Engineer: The target is the UPF0342 protein IWT140_00235 from Lactobacillaceae, possibly just one domain of it: MADILTTAGELRDKLASSDEFTALQRSYNIMKADSEAYDLFKQFQEMQLKLQQKQMQGQQPDQDEMKQAQDLAGKVREKDAIKDLMEKEKDVNQLLAKLNNEITKPIQALYES

The starting binder is a nanobody: QVQLAESGGGLVQAGGSLRLSCAASGRGSNLDYMGWFRQAPGKERDFVAGIYRVSGSTYYADSVKGRFTITRDNYKNTLYLQMDSLKPEDTAVYYCQGEYRHRQFNIPIGVWGQGTLVTVSS

How does it sit?

Analyst: Against a mostly helical, highly charged surface. All structures here, and all calls on whether binding rises, falls or holds, are computed rather than measured. Numbering runs sequentially along each chain, without an antibody scheme.

The binder's Tyr33, Phe37 and Phe47 together cover the target's Arg26, Ile30 and Ala33. CDR2 lies along the target's Asp80, Ala81 and Asp84, while framework Lys65 pairs with Asp34 in a target loop. CDR3 forms salt bridges with the target's Arg26, Glu87, Lys88 and Asp91 and reaches across to Asp19 and Glu20.

Engineer: Any binding benefit from Y59F?

Analyst: None. It's predicted to be a major liability. In CDR2, Tyr59 rests against the target's Ile30, Asp34 and Ala81 and hydrogen-bonds to the backbone of Asp80 and Ala81. Phenylalanine keeps the ring without the hydroxyl, and no reliable pose emerges. One inference is that a bulky ring fits poorly here unless it also makes those bonds.

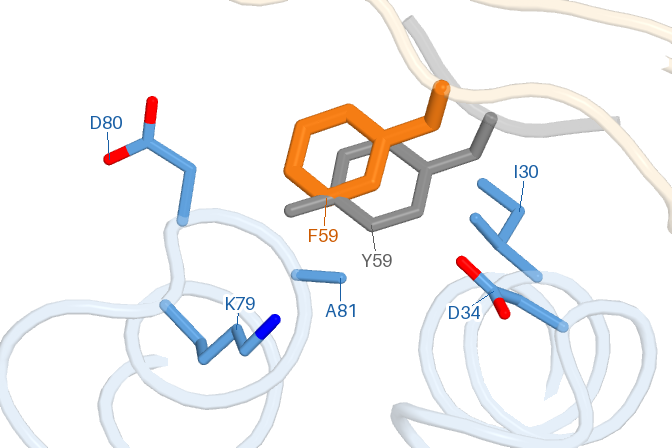
Y59F near the target's Ile30, Asp34, Asp80 and Ala81, with the old side chain gray, the new one orange and target residues blue. Each close-up shows one of several predicted models, with close polar atoms joined by dashes; the description keeps to bonds found in a majority of the models.

Engineer: Is the Y52F/Y59R/R101N variant predicted to bind the target more strongly?

Analyst: No, it appears to bind far more weakly, and its placement is uncertain. It gives up CDR2 Tyr52's hydrogen bond to the target's Asp84, Tyr59's bonds to the target backbone, and CDR3 Arg101's salt bridges to the target's Glu87 and Asp91. Their separate costs are unknown.

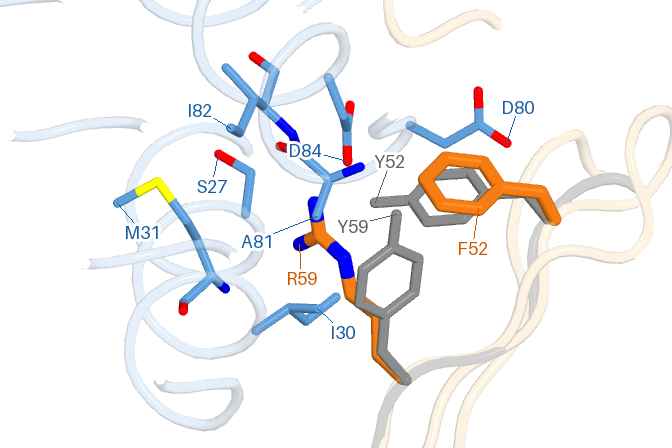
Y59R and Y52F, overlaid on the parent's pose, near the target's Ile30, Asp80 and Asp84.

Engineer: Verdict on Y52R?

Analyst: Strongly detrimental, by prediction. The binder's Tyr52 lies against the target's Asp80, Ala81 and Asp84. Arginine might seem to suit those acids, yet the model finds no dependable arrangement. The flat ring's fit may matter more than complementary charge.

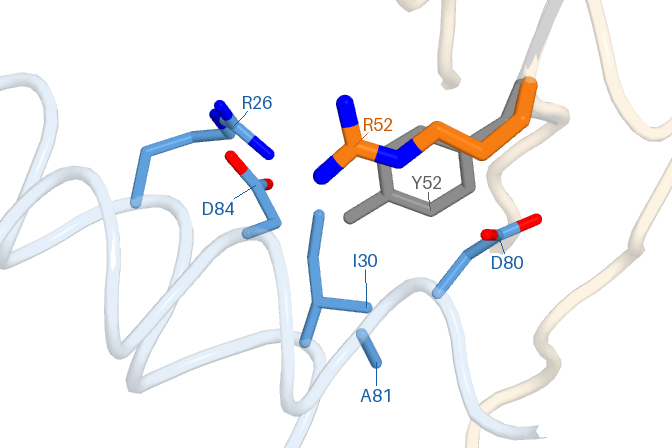
Y52R, overlaid on the parent's pose, near the target's Asp80, Ala81 and Asp84.

Engineer: Is the interaction with the target likely to be reinforced by S57H?

Analyst: No, likely badly undermined, in the model. CDR2's Ser57 touches and hydrogen-bonds to the target's Asp80. With histidine the complex cannot be placed with confidence, perhaps because a ring cannot reproduce the small hydroxyl's close approach.

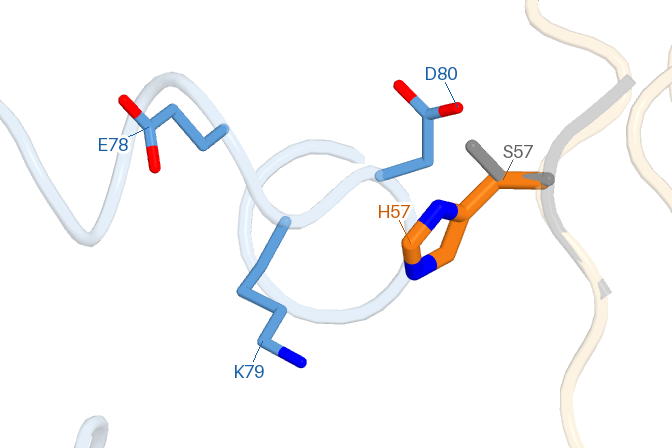
S57H, overlaid on the parent's pose, beside the target's Glu78, Lys79 and Asp80.

Engineer: Any binding benefit from Y52F/R101S/I107V?

Analyst: None. A large loss is predicted, with no trustworthy pose. The binder sheds Tyr52's hydroxyl and Arg101's charge, and shortens CDR3's Ile107, which touches the target's Glu20. Both variants carrying Y52F also replace Arg101, so neither isolates the hydroxyl's value.

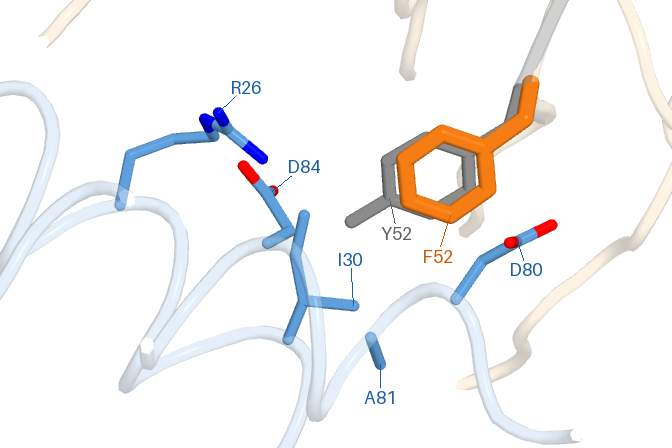
Y52F, overlaid on the parent's pose, near the target's Asp80, Ala81 and Asp84.

Engineer: Is the G110S variant predicted to bind more strongly?

Analyst: No, it appears comparable. CDR3's Gly110 has no consistent target contact, and serine only grazes the target's Thr22. Elsewhere, the binder's Asp62 gains a hydrogen bond to the backbone of target Ser35, while Tyr59 loses touch with target Asp34. The parent sequence stays unchanged.

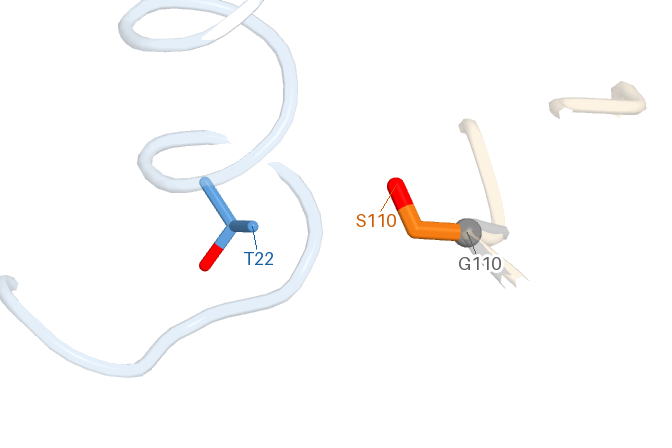
G110S beside the target's Thr22.

Engineer: Verdict on Y100R/R101I/P108K?

Analyst: Predicted to be severely detrimental, leaving the binding geometry unresolved. Within CDR3, Tyr100 has no lasting target contact, but Arg101 supplies salt bridges and Pro108 nestles against the target's Ala23 and Lys88. Removing those bridges could hurt, as could bringing a lysine near Lys88.

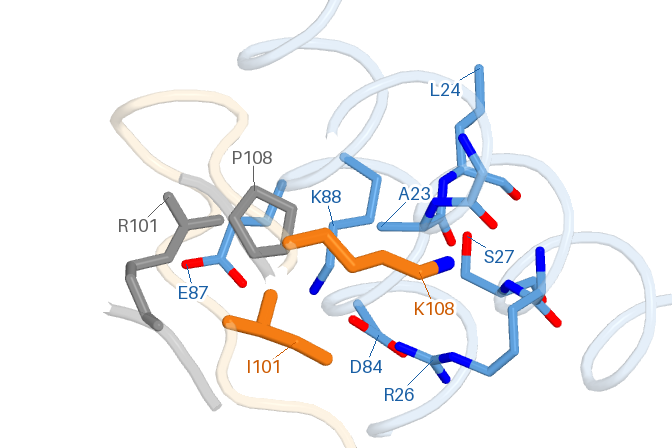
R101I and P108K, overlaid on the parent's pose, near the target's Ala23, Glu87 and Lys88.

Engineer: Is the interaction likely to be reinforced by G28D/Q97K/E99K?

Analyst: No, it's predicted to be heavily undermined, and no convincing pose remains. CDR1's Gly28 makes no regular contact. In CDR3, Gln97 leans on the target's Arg26, and Glu99 bridges Arg26 and Lys88. Two lysines facing those positive residues could turn attraction into repulsion, though neither is tried alone.

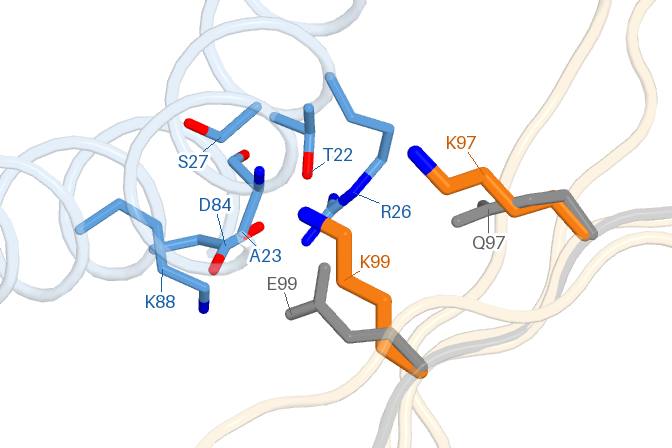
E99K and Q97K, overlaid on the parent's pose, near the target's Arg26, Asp84 and Lys88.

Engineer: Any binding benefit from Y33N/Y59H/I109P?

Analyst: None. It's a serious liability in the prediction, with no clear placement. CDR1 loses the Tyr33 ring covering the target's Arg26 and Ile30, CDR2 swaps Tyr59 for a shorter ring, and a backbone-constraining proline replaces CDR3's Ile109 beside the target's Asp19. Any of these could be responsible.

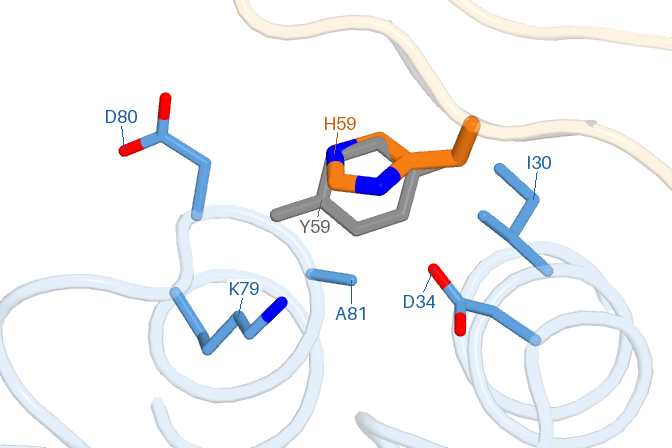
Y59H, overlaid on the parent's pose, near the target's Ile30, Asp34 and Ala81.

Engineer: Is the Y59V variant predicted to bind more strongly?

Analyst: Yes, it appears to bind more strongly. Valine keeps contact with the target's Ile30 and Asp34 while giving up Ala81 and the backbone hydrogen bonds, so those bonds are dispensable. The binder's Phe37 now reaches target Ile30, and its Asp62 touches target Ser35 and bonds to that residue's backbone.

This comes despite losing the binder-to-target contacts of Tyr33 with Arg26 and Ser57 with Asp80, apart from the serine's hydrogen bond, along with Tyr52's bond to Asp84. A compact hydrophobic side chain may let the framework settle in a way phenylalanine cannot. Y59V enters the parent sequence.

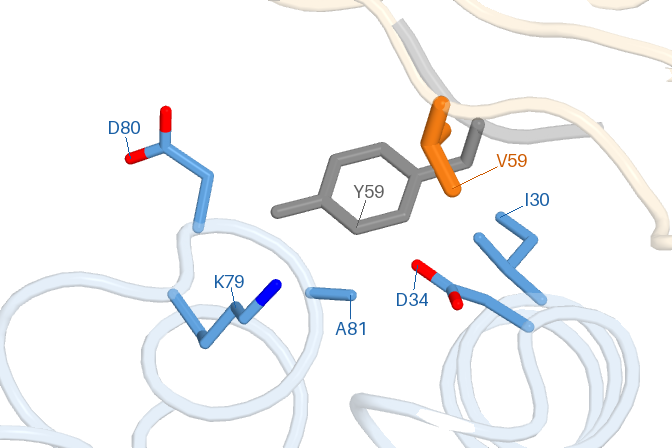
Y59V near the target's Ile30, Asp34, Asp80 and Ala81.

Engineer: Verdict on S55R/E99D/I107K?

Analyst: Beneficial, as predicted. In CDR2, Arg55 replaces serine's hydrogen bond to the target's Asp80 with a salt bridge. In CDR3, the shorter Asp99 keeps the bridge to target Arg26, loses the one to Lys88, and remains near the like-charged Asp84. The binder's Lys107 retains contact with target Glu20 and adds a bridge to Asp19, while Pro108 also gains Glu20.

Positive side chains facing target acids plausibly help, but no single replacement can take the credit. All three join Y59V in the parent sequence.

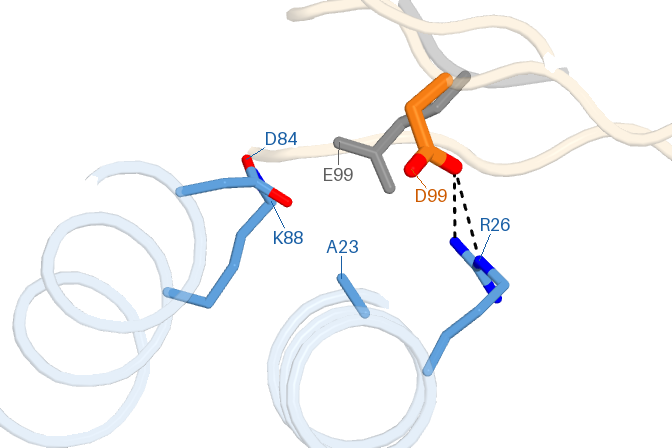
E99D near the target's Arg26, Asp84 and Lys88.

Engineer: Is the interaction likely to be reinforced by Y52D?

Analyst: No, likely sharply undermined, since the prediction yields no credible pose. The parent's Tyr52 still covers the target's Asp80, Ala81 and Asp84. Aspartate removes the ring and brings negative charge toward two acids. Arginine also fares badly here, so the lost ring is the likelier common cause.

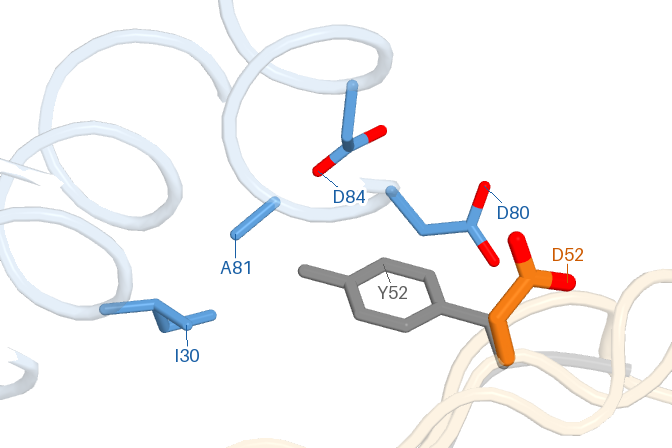
Y52D, overlaid on the parent's pose, near the target's Asp80, Ala81 and Asp84.

Engineer: Any binding benefit from Y52K/N106D/G110S?

Analyst: None. The predicted penalty is large and the pose unreliable. CDR3's Asn106 has no persistent contact, and Gly110, which now just brushes the target's Arg26, tolerated serine in the starting design. Losing the Tyr52 ring is the natural suspect, though this combination cannot prove it.

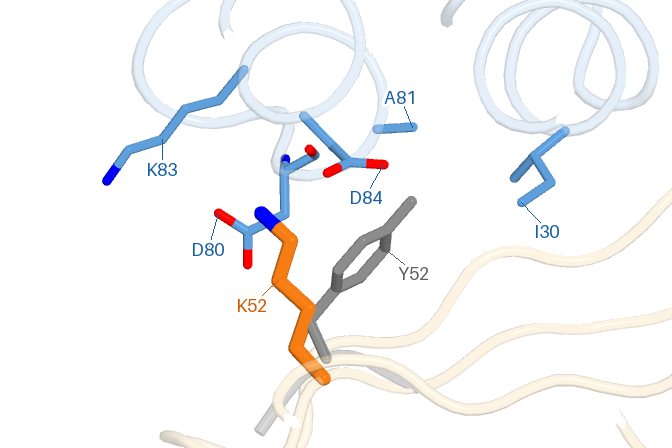
Y52K, overlaid on the parent's pose, near the target's Asp80, Lys83 and Asp84.

Engineer: Is the P108G variant predicted to bind more strongly?

Analyst: No, it appears to bind more weakly. The parent's Pro108 fits among the target's Glu20, Ala23, Lys88 and Asp91, whereas glycine offers only a backbone hydrogen bond to Asp91. The binder's Arg101 gains contact with target Glu87, and Lys107 a bridge to target Glu20. Those apparently cannot make up for proline's snug fit and perhaps its stiffening of the loop.

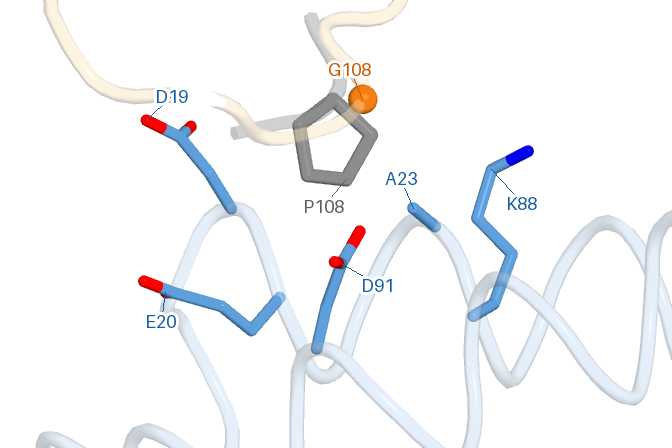
P108G among the target's Glu20, Ala23, Lys88 and Asp91.

Engineer: Verdict on K107F?

Analyst: Highly detrimental in the computation, with no well-defined complex. The binder's Lys107 lies along the target's Asp19 and Glu20 and pairs with Asp19. Phenylalanine removes that charge and presents a rigid, bulky ring to an acidic patch. Since uncharged isoleucine does allow a pose in earlier designs, shape may matter alongside charge.

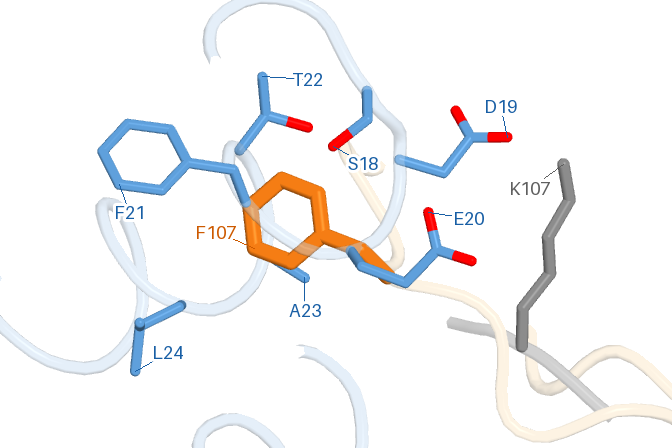
K107F, overlaid on the parent's pose, near the target's Asp19, Glu20 and Ala23.

Engineer: Is the interaction likely to be reinforced by D99G?

Analyst: No, it's predicted to be greatly undermined, and the binder has no secure placement. Glycine would relieve the like-charge encounter with the target's Asp84, but it removes Asp99's bridge to target Arg26 and may loosen CDR3. Both glutamate and aspartate make that bridge, which suggests that an acid here anchors the loop.

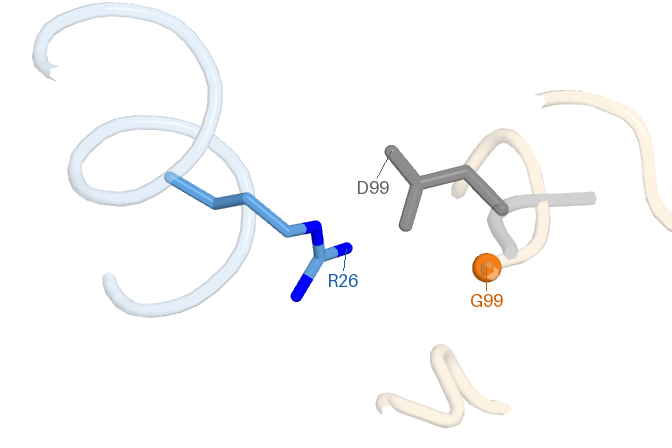
D99G, overlaid on the parent's pose, beside the target's Arg26.

Engineer: Any binding benefit from S57V?

Analyst: None. It's a predicted liability. Valine touches the target's Asp80 but cannot make serine's side-chain hydrogen bond. The binder's Val59, Lys107 and Ile109 also lose contact with the target's Ile30, Glu20 and Asp19, respectively. Together with the histidine result, this suggests a preference for a small hydrogen-bond donor.

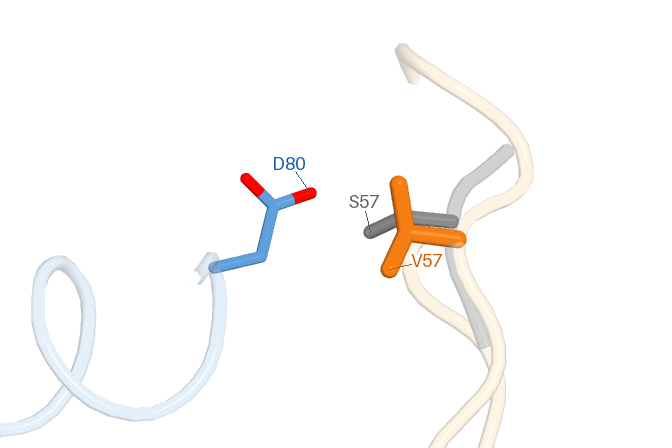
S57V beside the target's Asp80.

Engineer: Which design comes out best overall?

Analyst: The one carrying S55R/Y59V/E99D/I107K. It's predicted to bind far better than the start, although the modelled interface is only moderately certain.

Its sequence is: QVQLAESGGGLVQAGGSLRLSCAASGRGSNLDYMGWFRQAPGKERDFVAGIYRVRGSTVYADSVKGRFTITRDNYKNTLYLQMDSLKPEDTAVYYCQGDYRHRQFNKPIGVWGQGTLVTVSS

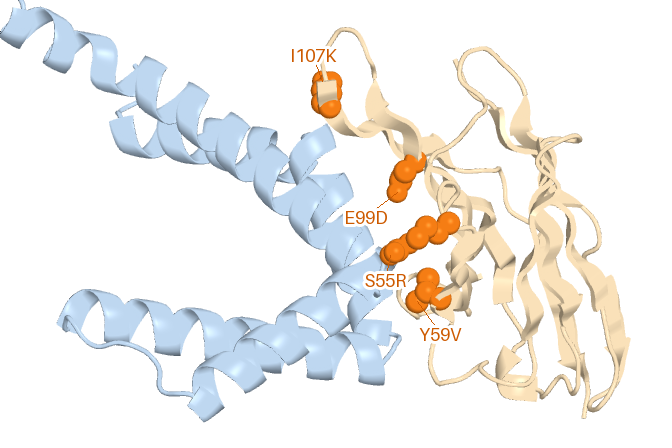
The whole final complex, with the target pale blue, the binder pale orange and side chains that differ from the start as orange spheres.

Engineer: What does this target want from a binder?

Analyst: The predictions favor hydrophobic cover around the target's Ile30, supplied by the binder's Tyr33, Phe37, Phe47 and a compact valine at 59. Along the target's Asp80 to Asp84 stretch, they favor tyrosine at binder position 52 and a small serine at 57. In CDR3, they favor an acid at 99 facing target Arg26, proline at 108 between target Ala23 and Lys88, and lysine at 107 facing target Asp19.

The binder's Arg55, Lys65 and Arg101 complete the charge pattern against the target's Asp80, Asp34 and Asp91, though their individual worth is untested. The predictions argue against a charged residue at binder position 52, histidine or valine at 57, phenylalanine at 59 or 107, and glycine at 99 or 108. Matching charges appears useful so long as the close-fitting side chains around them are preserved.